Interviewer: A tryptophan stands out at this site on a bacterial MIP18 family-like domain-containing protein, among loops bearing prolines and other nonpolar side chains.

The target sequence is: MSGIASAMRPLSRDCDAVTVPNGEKVVLSEGDKVRVVQELGGSFTVKTDYGNLMRVDGMDADALGRELPKELADKIARDAERAKGPFSMEYVEEALQEVYDPEIPVSIVELGLVYRVEEVILDDGRRRIEIDMTMTAPGCGMGDVLTGDAKKATEAVPGVDEAEVQLVFSPPWGAHMMSDAVKLELGLL

The starting design, a 93-residue minibinder, is: GRVGEAIAYDKDGRELFSVDIEREDNGLYTADIYEVDENPEKPYVDYLAGHTLAMLVIFLRIKMVYYAKSYPIADLVINAGEFNLTVDLRKYN

In silico complex, binder last:
């Protein structure tokens, strides 16, 4: 079917959202009409009837009249199984692989945005994950969304007590930092 | 100011997406993406930014690969500054 097939639908309840590209937190009201234009990384991008793009968390799928995104459901099930065994940093790396740039539909890992991932065991035995990451275009308003997504994904990993995500701009990001697999898939090599 | 445009076409030459490419006063390059097919309103559906036109063109190609998985995009035609190219996206349909 050509075009975006989803129809404008009224929200079934109030729902938190974030404006795109400015990154401002807003609340969409029950009854507001939106159309889902993208589902990626366990989140939705919607278009409002007054012309704005908004990002909605996948856990609020019911407000949109949608099922929980499969990617998100699979992650929840995987984390539940992993909670039965020992922690591994591999789980953190995998979680970050599933975080997508809010503008470019490619994993932040594949884009080369993640500069450092470090496990720190605190004095009380809690596990903190420290992450340095960057943006493809510093100065746009989506920095808090991006770092918030990375923090949320990392803190969902069983055995992680907290994540600290810092946005850094040295070295400046460039397209050469994207993985060769992504460049090849897209015809950029 | 306006730098150029891109248009995504189906196999029959019908316009599916229209992209306005501009350079903002702060030097940032932006692309505003509009859905054209079957929608007379031409709704704004997406946005990209990049520090150089070359980066923006790369990001646009990535974004349109993603759309090509759900829309029958055959060609993406880009005419912006020094970039004048046609990208075949049929393999992603």

How do they meet?

Designer: Every structure and binding outcome here comes from computation, and none from measurement. The tryptophan is the target's W173. The binder's helix 1 lies against it and against target I104, P105 and L186, while binder strand 4 runs past target K47, L53 and E103. Each step is compared with the reference, meaning the best design so far.

Interviewer: What does P43D, in the binder's strand 4, do?

Designer: Predicted affinity is higher. Proline only grazes the target's R35 and K47, whereas aspartate forms salt bridges with both and rests against K47. Binder A49 also gains a backbone hydrogen bond to target E103. A negative charge probably suits this basic patch. The D43 design becomes the reference.

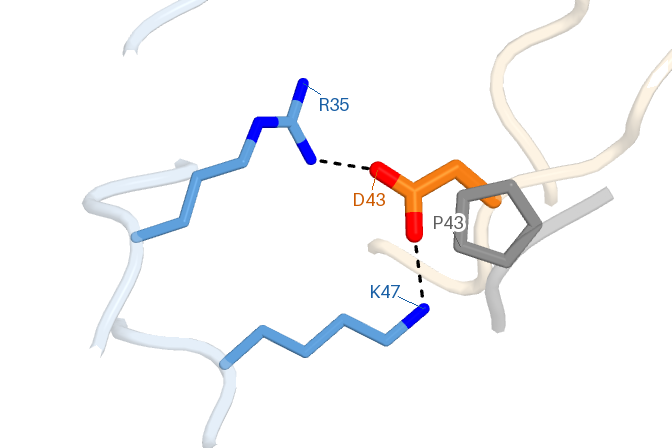
P43D is shown beside target R35 and K47, with the old side chain gray, the new one orange and the target's residues blue. Here and below, any dashes link polar atoms that lie close in one sampled model; the text follows the consensus of the predictions, so the two can differ.

Interviewer: And M55D, in helix 1?

Designer: That design is predicted to bind far more tightly. Methionine lies against target W173, while aspartate hardly reaches W173 or A175. Elsewhere, binder L28 picks up target C140, and binder H51 stops packing against target A137 and P138. These contacts don't explain so large a gain, though a shorter or more polar side chain may fit better here. D55 is carried forward.

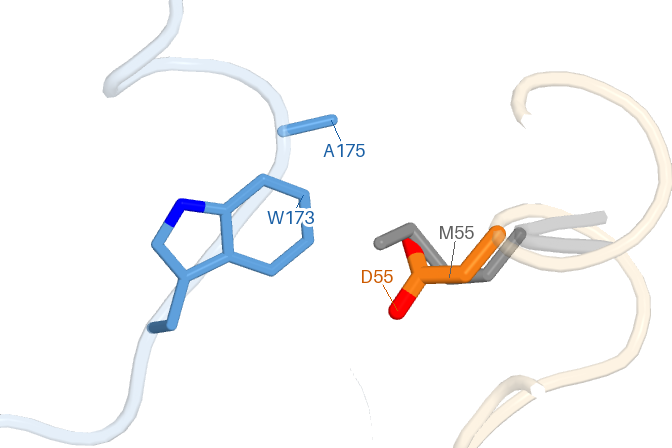
M55D is shown with target W173 and A175.

Interviewer: How does D46A, in strand 4, fare?

Designer: It raises predicted affinity. Aspartate skims target Q38 and L53, and alanine skims only L53. The larger changes lie elsewhere: binder I58 meets target M178, and binder R61 hydrogen-bonds to the backbone of target L186. Meanwhile L28 leaves target C140, and binder Y44 and A49 lose their backbone hydrogen bonds to the target. Shedding a charge with no partner across the interface may help. The reference now carries D43, D55 and A46.

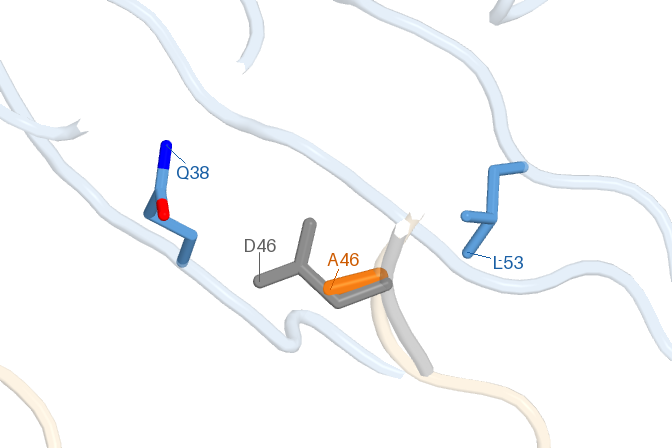
D46A appears next to target Q38 and L53.

Interviewer: What about V45I, next door?

Designer: Predicted affinity is about the same. Valine and isoleucine both sit against target V37, so the extra carbon apparently adds little to an existing hydrophobic contact. The reference keeps V45.

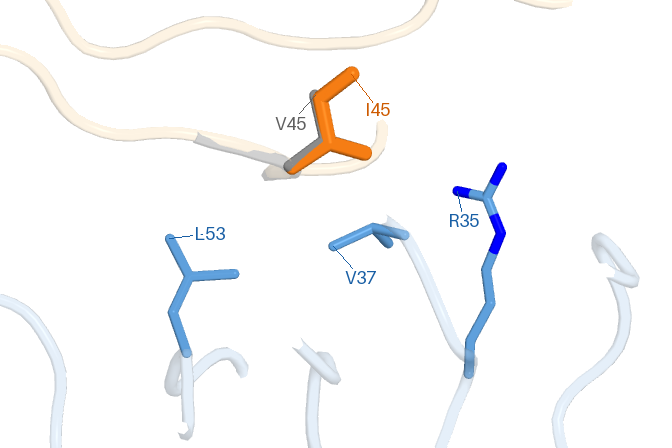
V45I is drawn with target R35, V37 and L53.

Interviewer: What happens with Y66H, in helix 1?

Designer: The design is predicted to bind about as tightly as the reference. Tyrosine leans on target Q38 and P105, and the smaller histidine retains only P105. Aromatic rings often stack well against proline, so either ring may supply what matters here. Y66 stays.

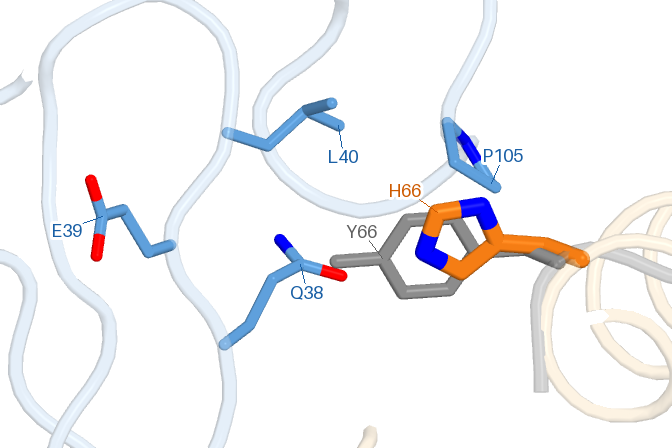
Y66H is shown with target Q38, E39, L40 and P105.

Interviewer: And the same exchange in a binder loop, Y92H?

Designer: There is no real change in predicted affinity. Tyrosine's hydrogen bond to the backbone of target E185 gives way to histidine packing against that residue, and binder Y66 gains contact with target L40. The new contacts may offset the lost bond, or the bond may be worth little. The mutation is not kept.

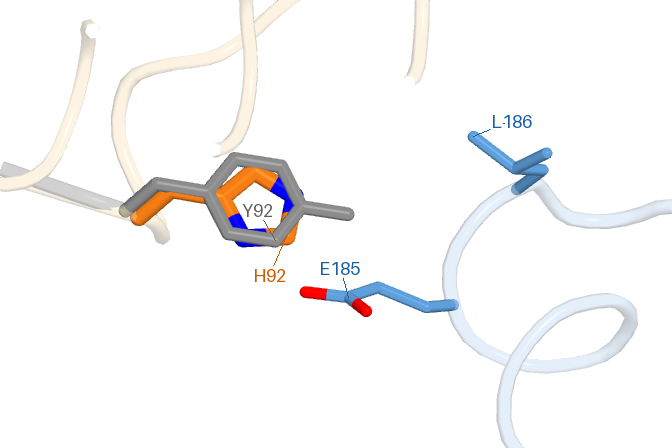
Y92H appears alongside target E185 and L186.

Interviewer: What comes of E38I, also in a binder loop?

Designer: Predicted affinity holds level. Neither glutamate nor isoleucine keeps a lasting contact with the target, which probably explains why trading a charge for a hydrophobic group matters so little. The binder retains E38.

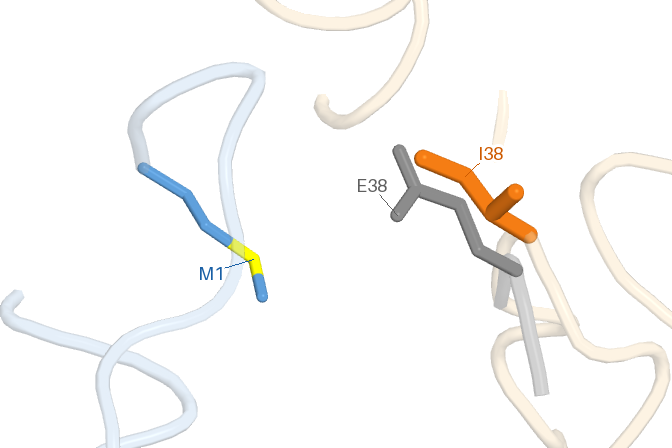
E38I is drawn with target M1.

Interviewer: Back in strand 4, what does L48F do?

Designer: This variant is predicted to bind more weakly. Leucine nestles against target E103, but phenylalanine only brushes E103 and I104. Binder K63 also loses its hydrogen bond to the E103 backbone, although binder H51 regains packing against target P138. The larger, rigid ring seems to fit poorly beside this target loop and may unsettle its neighbours. L48 remains.

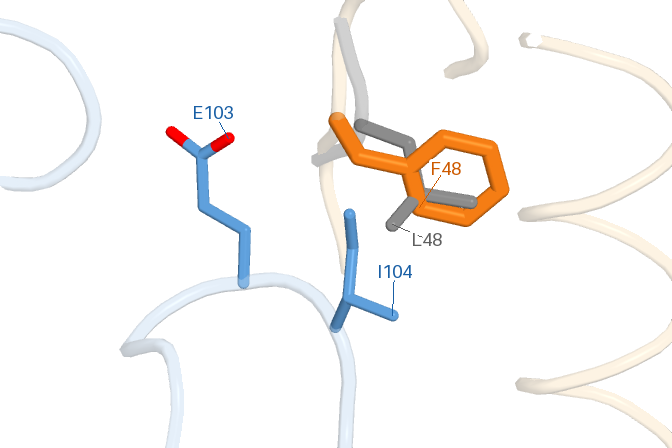
L48F is shown beside target E103 and I104.

Interviewer: How does the step to D43E compare?

Designer: It leaves predicted affinity essentially unchanged. Glutamate preserves the salt bridges to target R35 and K47 and lies against both, while binder H51 packs against target P138. Taken with the proline result, this suggests that the negative charge counts for more than side-chain length. The reference keeps D43.

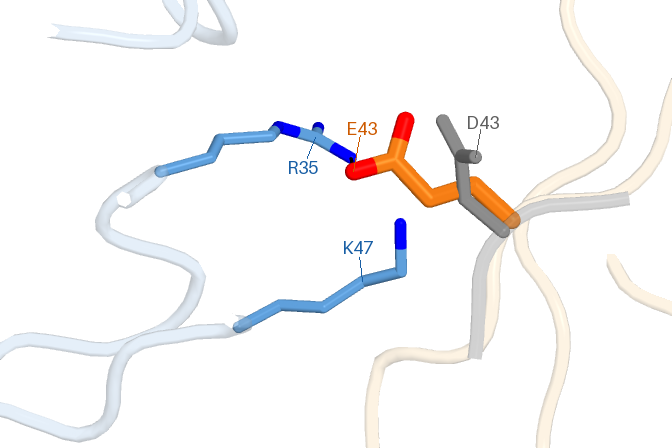
D43E appears with target R35 and K47.

Interviewer: And A49H, further along that strand?

Designer: Predicted binding is comparable to the reference. Alanine is only marginally in touch with target E103, T136 and A137. Histidine hydrogen-bonds to E103 through both backbone and side chain, and presses against E103 and C140. The cost of taking polar groups out of water may cancel what those contacts offer. A49 stays.

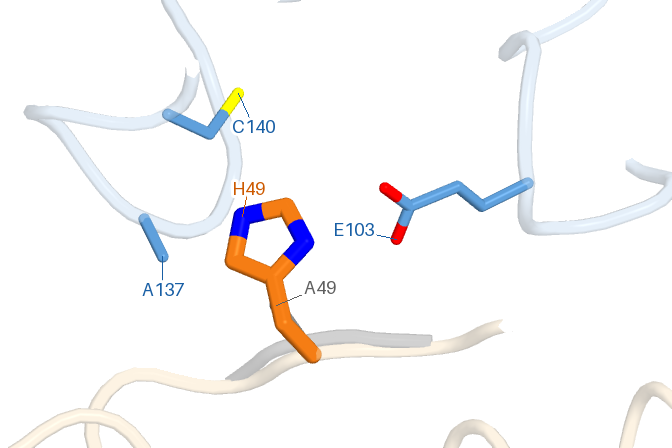
A49H is drawn with target E103, A137 and C140.

Interviewer: R61E reverses a charge in helix 1. What follows?

Designer: Predicted affinity hardly moves. Arginine's hydrogen bond to the backbone of target L186 disappears, leaving glutamate in faint contact with that residue, and binder I58 parts from target M178. Both interactions arrived with D46A, yet they appear dispensable, which cautions against crediting them for that gain. R61 is retained.

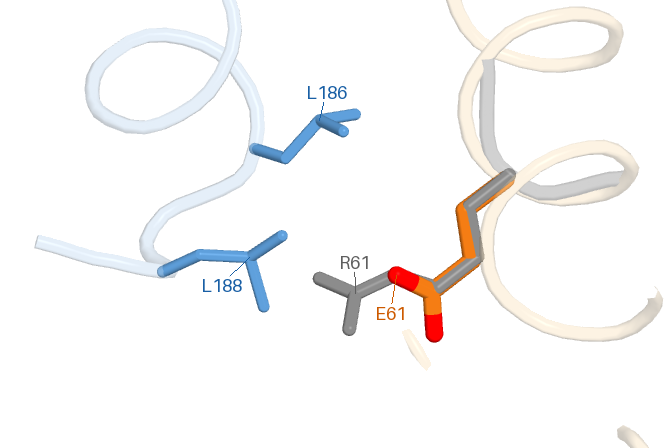
R61E is shown with target L186 and L188.

Interviewer: What about Y71H, in the loop after the helix?

Designer: The two designs are predicted to bind about equally well. Tyrosine rests on target I4, while histidine has no persistent partner. That contact near the target's N-terminus seems to contribute little. The reference keeps Y71.

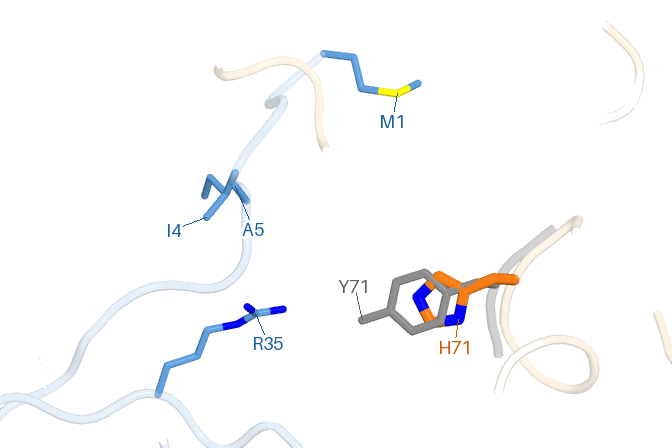
Y71H appears with target M1, I4, A5 and R35.

Interviewer: And S70E, at the end of the helix?

Designer: Again, predicted affinity is similar. Serine has no stable contact, whereas the longer glutamate reaches target M1 and hydrogen-bonds to target S2. Chain ends are often mobile, so holding this one may bring little net benefit. The mutation is left out.

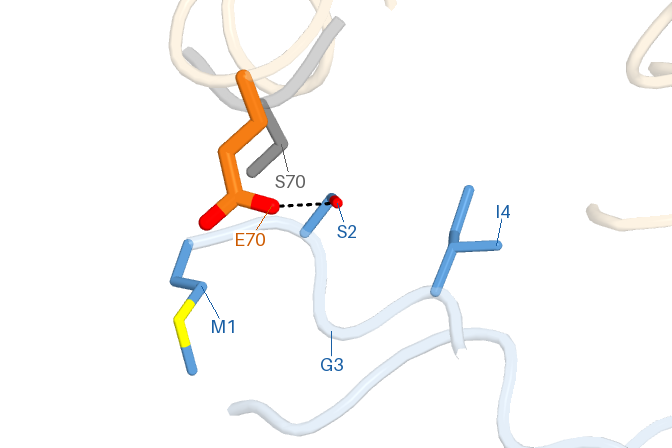
S70E is drawn with target M1, S2, G3 and I4.

Interviewer: What does P72D do in the adjoining loop?

Designer: It makes no appreciable difference to predicted affinity. Proline touches target S2 in the starting design, but has no consistent contact in the current reference, and neither does aspartate. Binder H51 regains packing against target A137 and P138 without evident benefit. P72 stays.

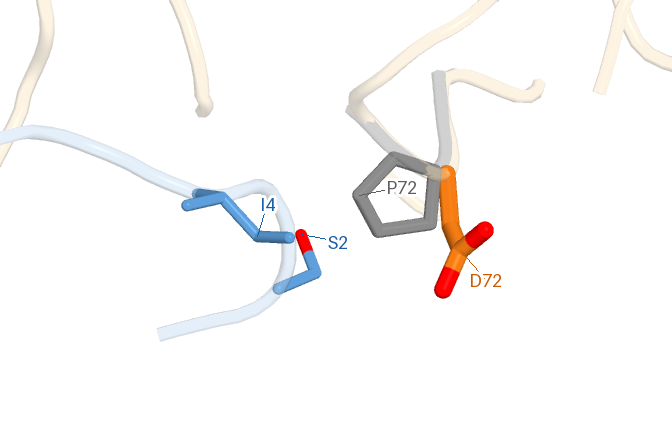
P72D is shown with target S2 and I4.

Interviewer: How does G50V, in strand 4, turn out?

Designer: Predicted affinity is far lower. Glycine lightly touches target A137, and valine makes only glancing contact with T136 and A137. Binder L28 loses target G139 and binder I58 loses target M178, while binder H51 and V65 gain target P138 and L186, respectively. Those scattered changes suggest that a branched side chain shifts how the binder sits, or strains a backbone suited to glycine, though the contacts alone don't account for the size of the drop. G50 is kept.

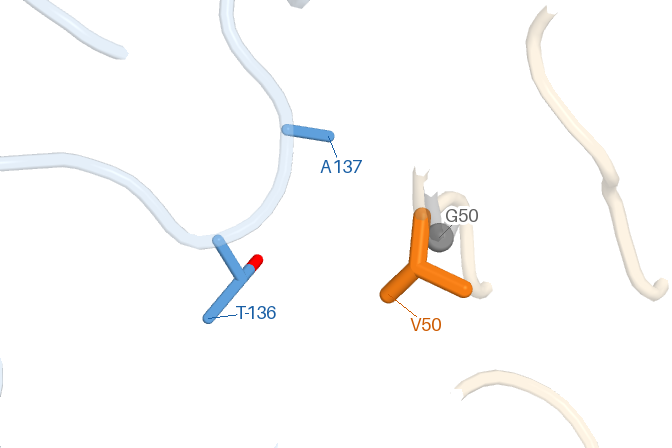
G50V appears beside target T136 and A137.

Interviewer: And L16A, in strand 2?

Designer: The design is predicted to bind much like the reference. Neither leucine nor alanine engages the target steadily, although neighbouring binder F17 gains contact with target I4. Position 16 seems peripheral to the interface, and L16 remains.

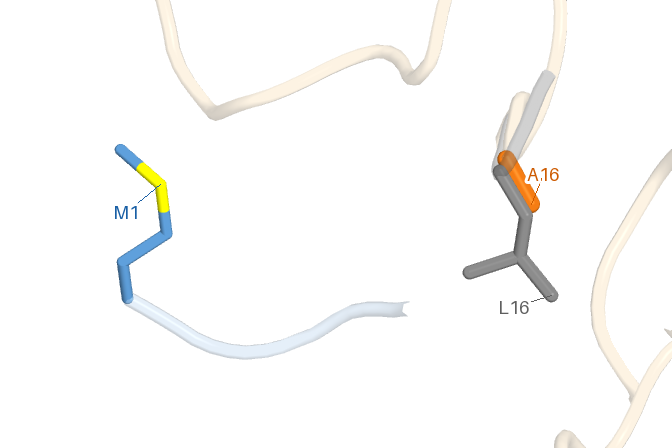
L16A is drawn with target M1.

Interviewer: Which design ranks best overall?

Designer: The one carrying P43D, D46A and M55D. It is predicted to bind far more tightly than the start, and its interface is modelled with confidence.

Its sequence is: GRVGEAIAYDKDGRELFSVDIEREDNGLYTADIYEVDENPEKDYVAYLAGHTLADLVIFLRIKMVYYAKSYPIADLVINAGEFNLTVDLRKYN

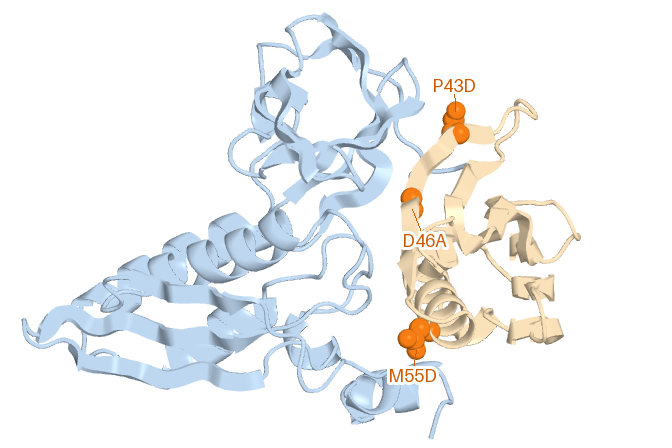
The whole final complex is shown with the target pale blue, the binder pale orange and the side chains from P43D, D46A and M55D as orange spheres.

Interviewer: So what does this target want from a binder?

Designer: Along the binder's strand 4, the predictions favor an acid at 43, either aspartate or glutamate, facing target R35 and K47, with binder E35 also pairing with R35. They favor alanine over aspartate at 46, leucine at 48 against target E103, and glycine at 50 beside target A137. Valine and isoleucine serve equally at 45.

In the helix, they strongly favor aspartate over methionine at 55, near target W173, for reasons that remain unclear. Binder F59 and I62 cover the largely nonpolar surface around target I104, K63 hydrogen-bonds to target Q38 and the E103 backbone, and the strand's Y44 and Y47 lie against target L53 and P21, respectively. No step varies those binder residues, so their importance is inferred from contacts alone. At binder position 66, either tyrosine or histidine can meet target P105.

Extra contacts with the target's N-terminus bring no predicted gain. What the predictions favor avoiding is added bulk at two places on the binder's strand: phenylalanine at 48 and, above all, valine at 50.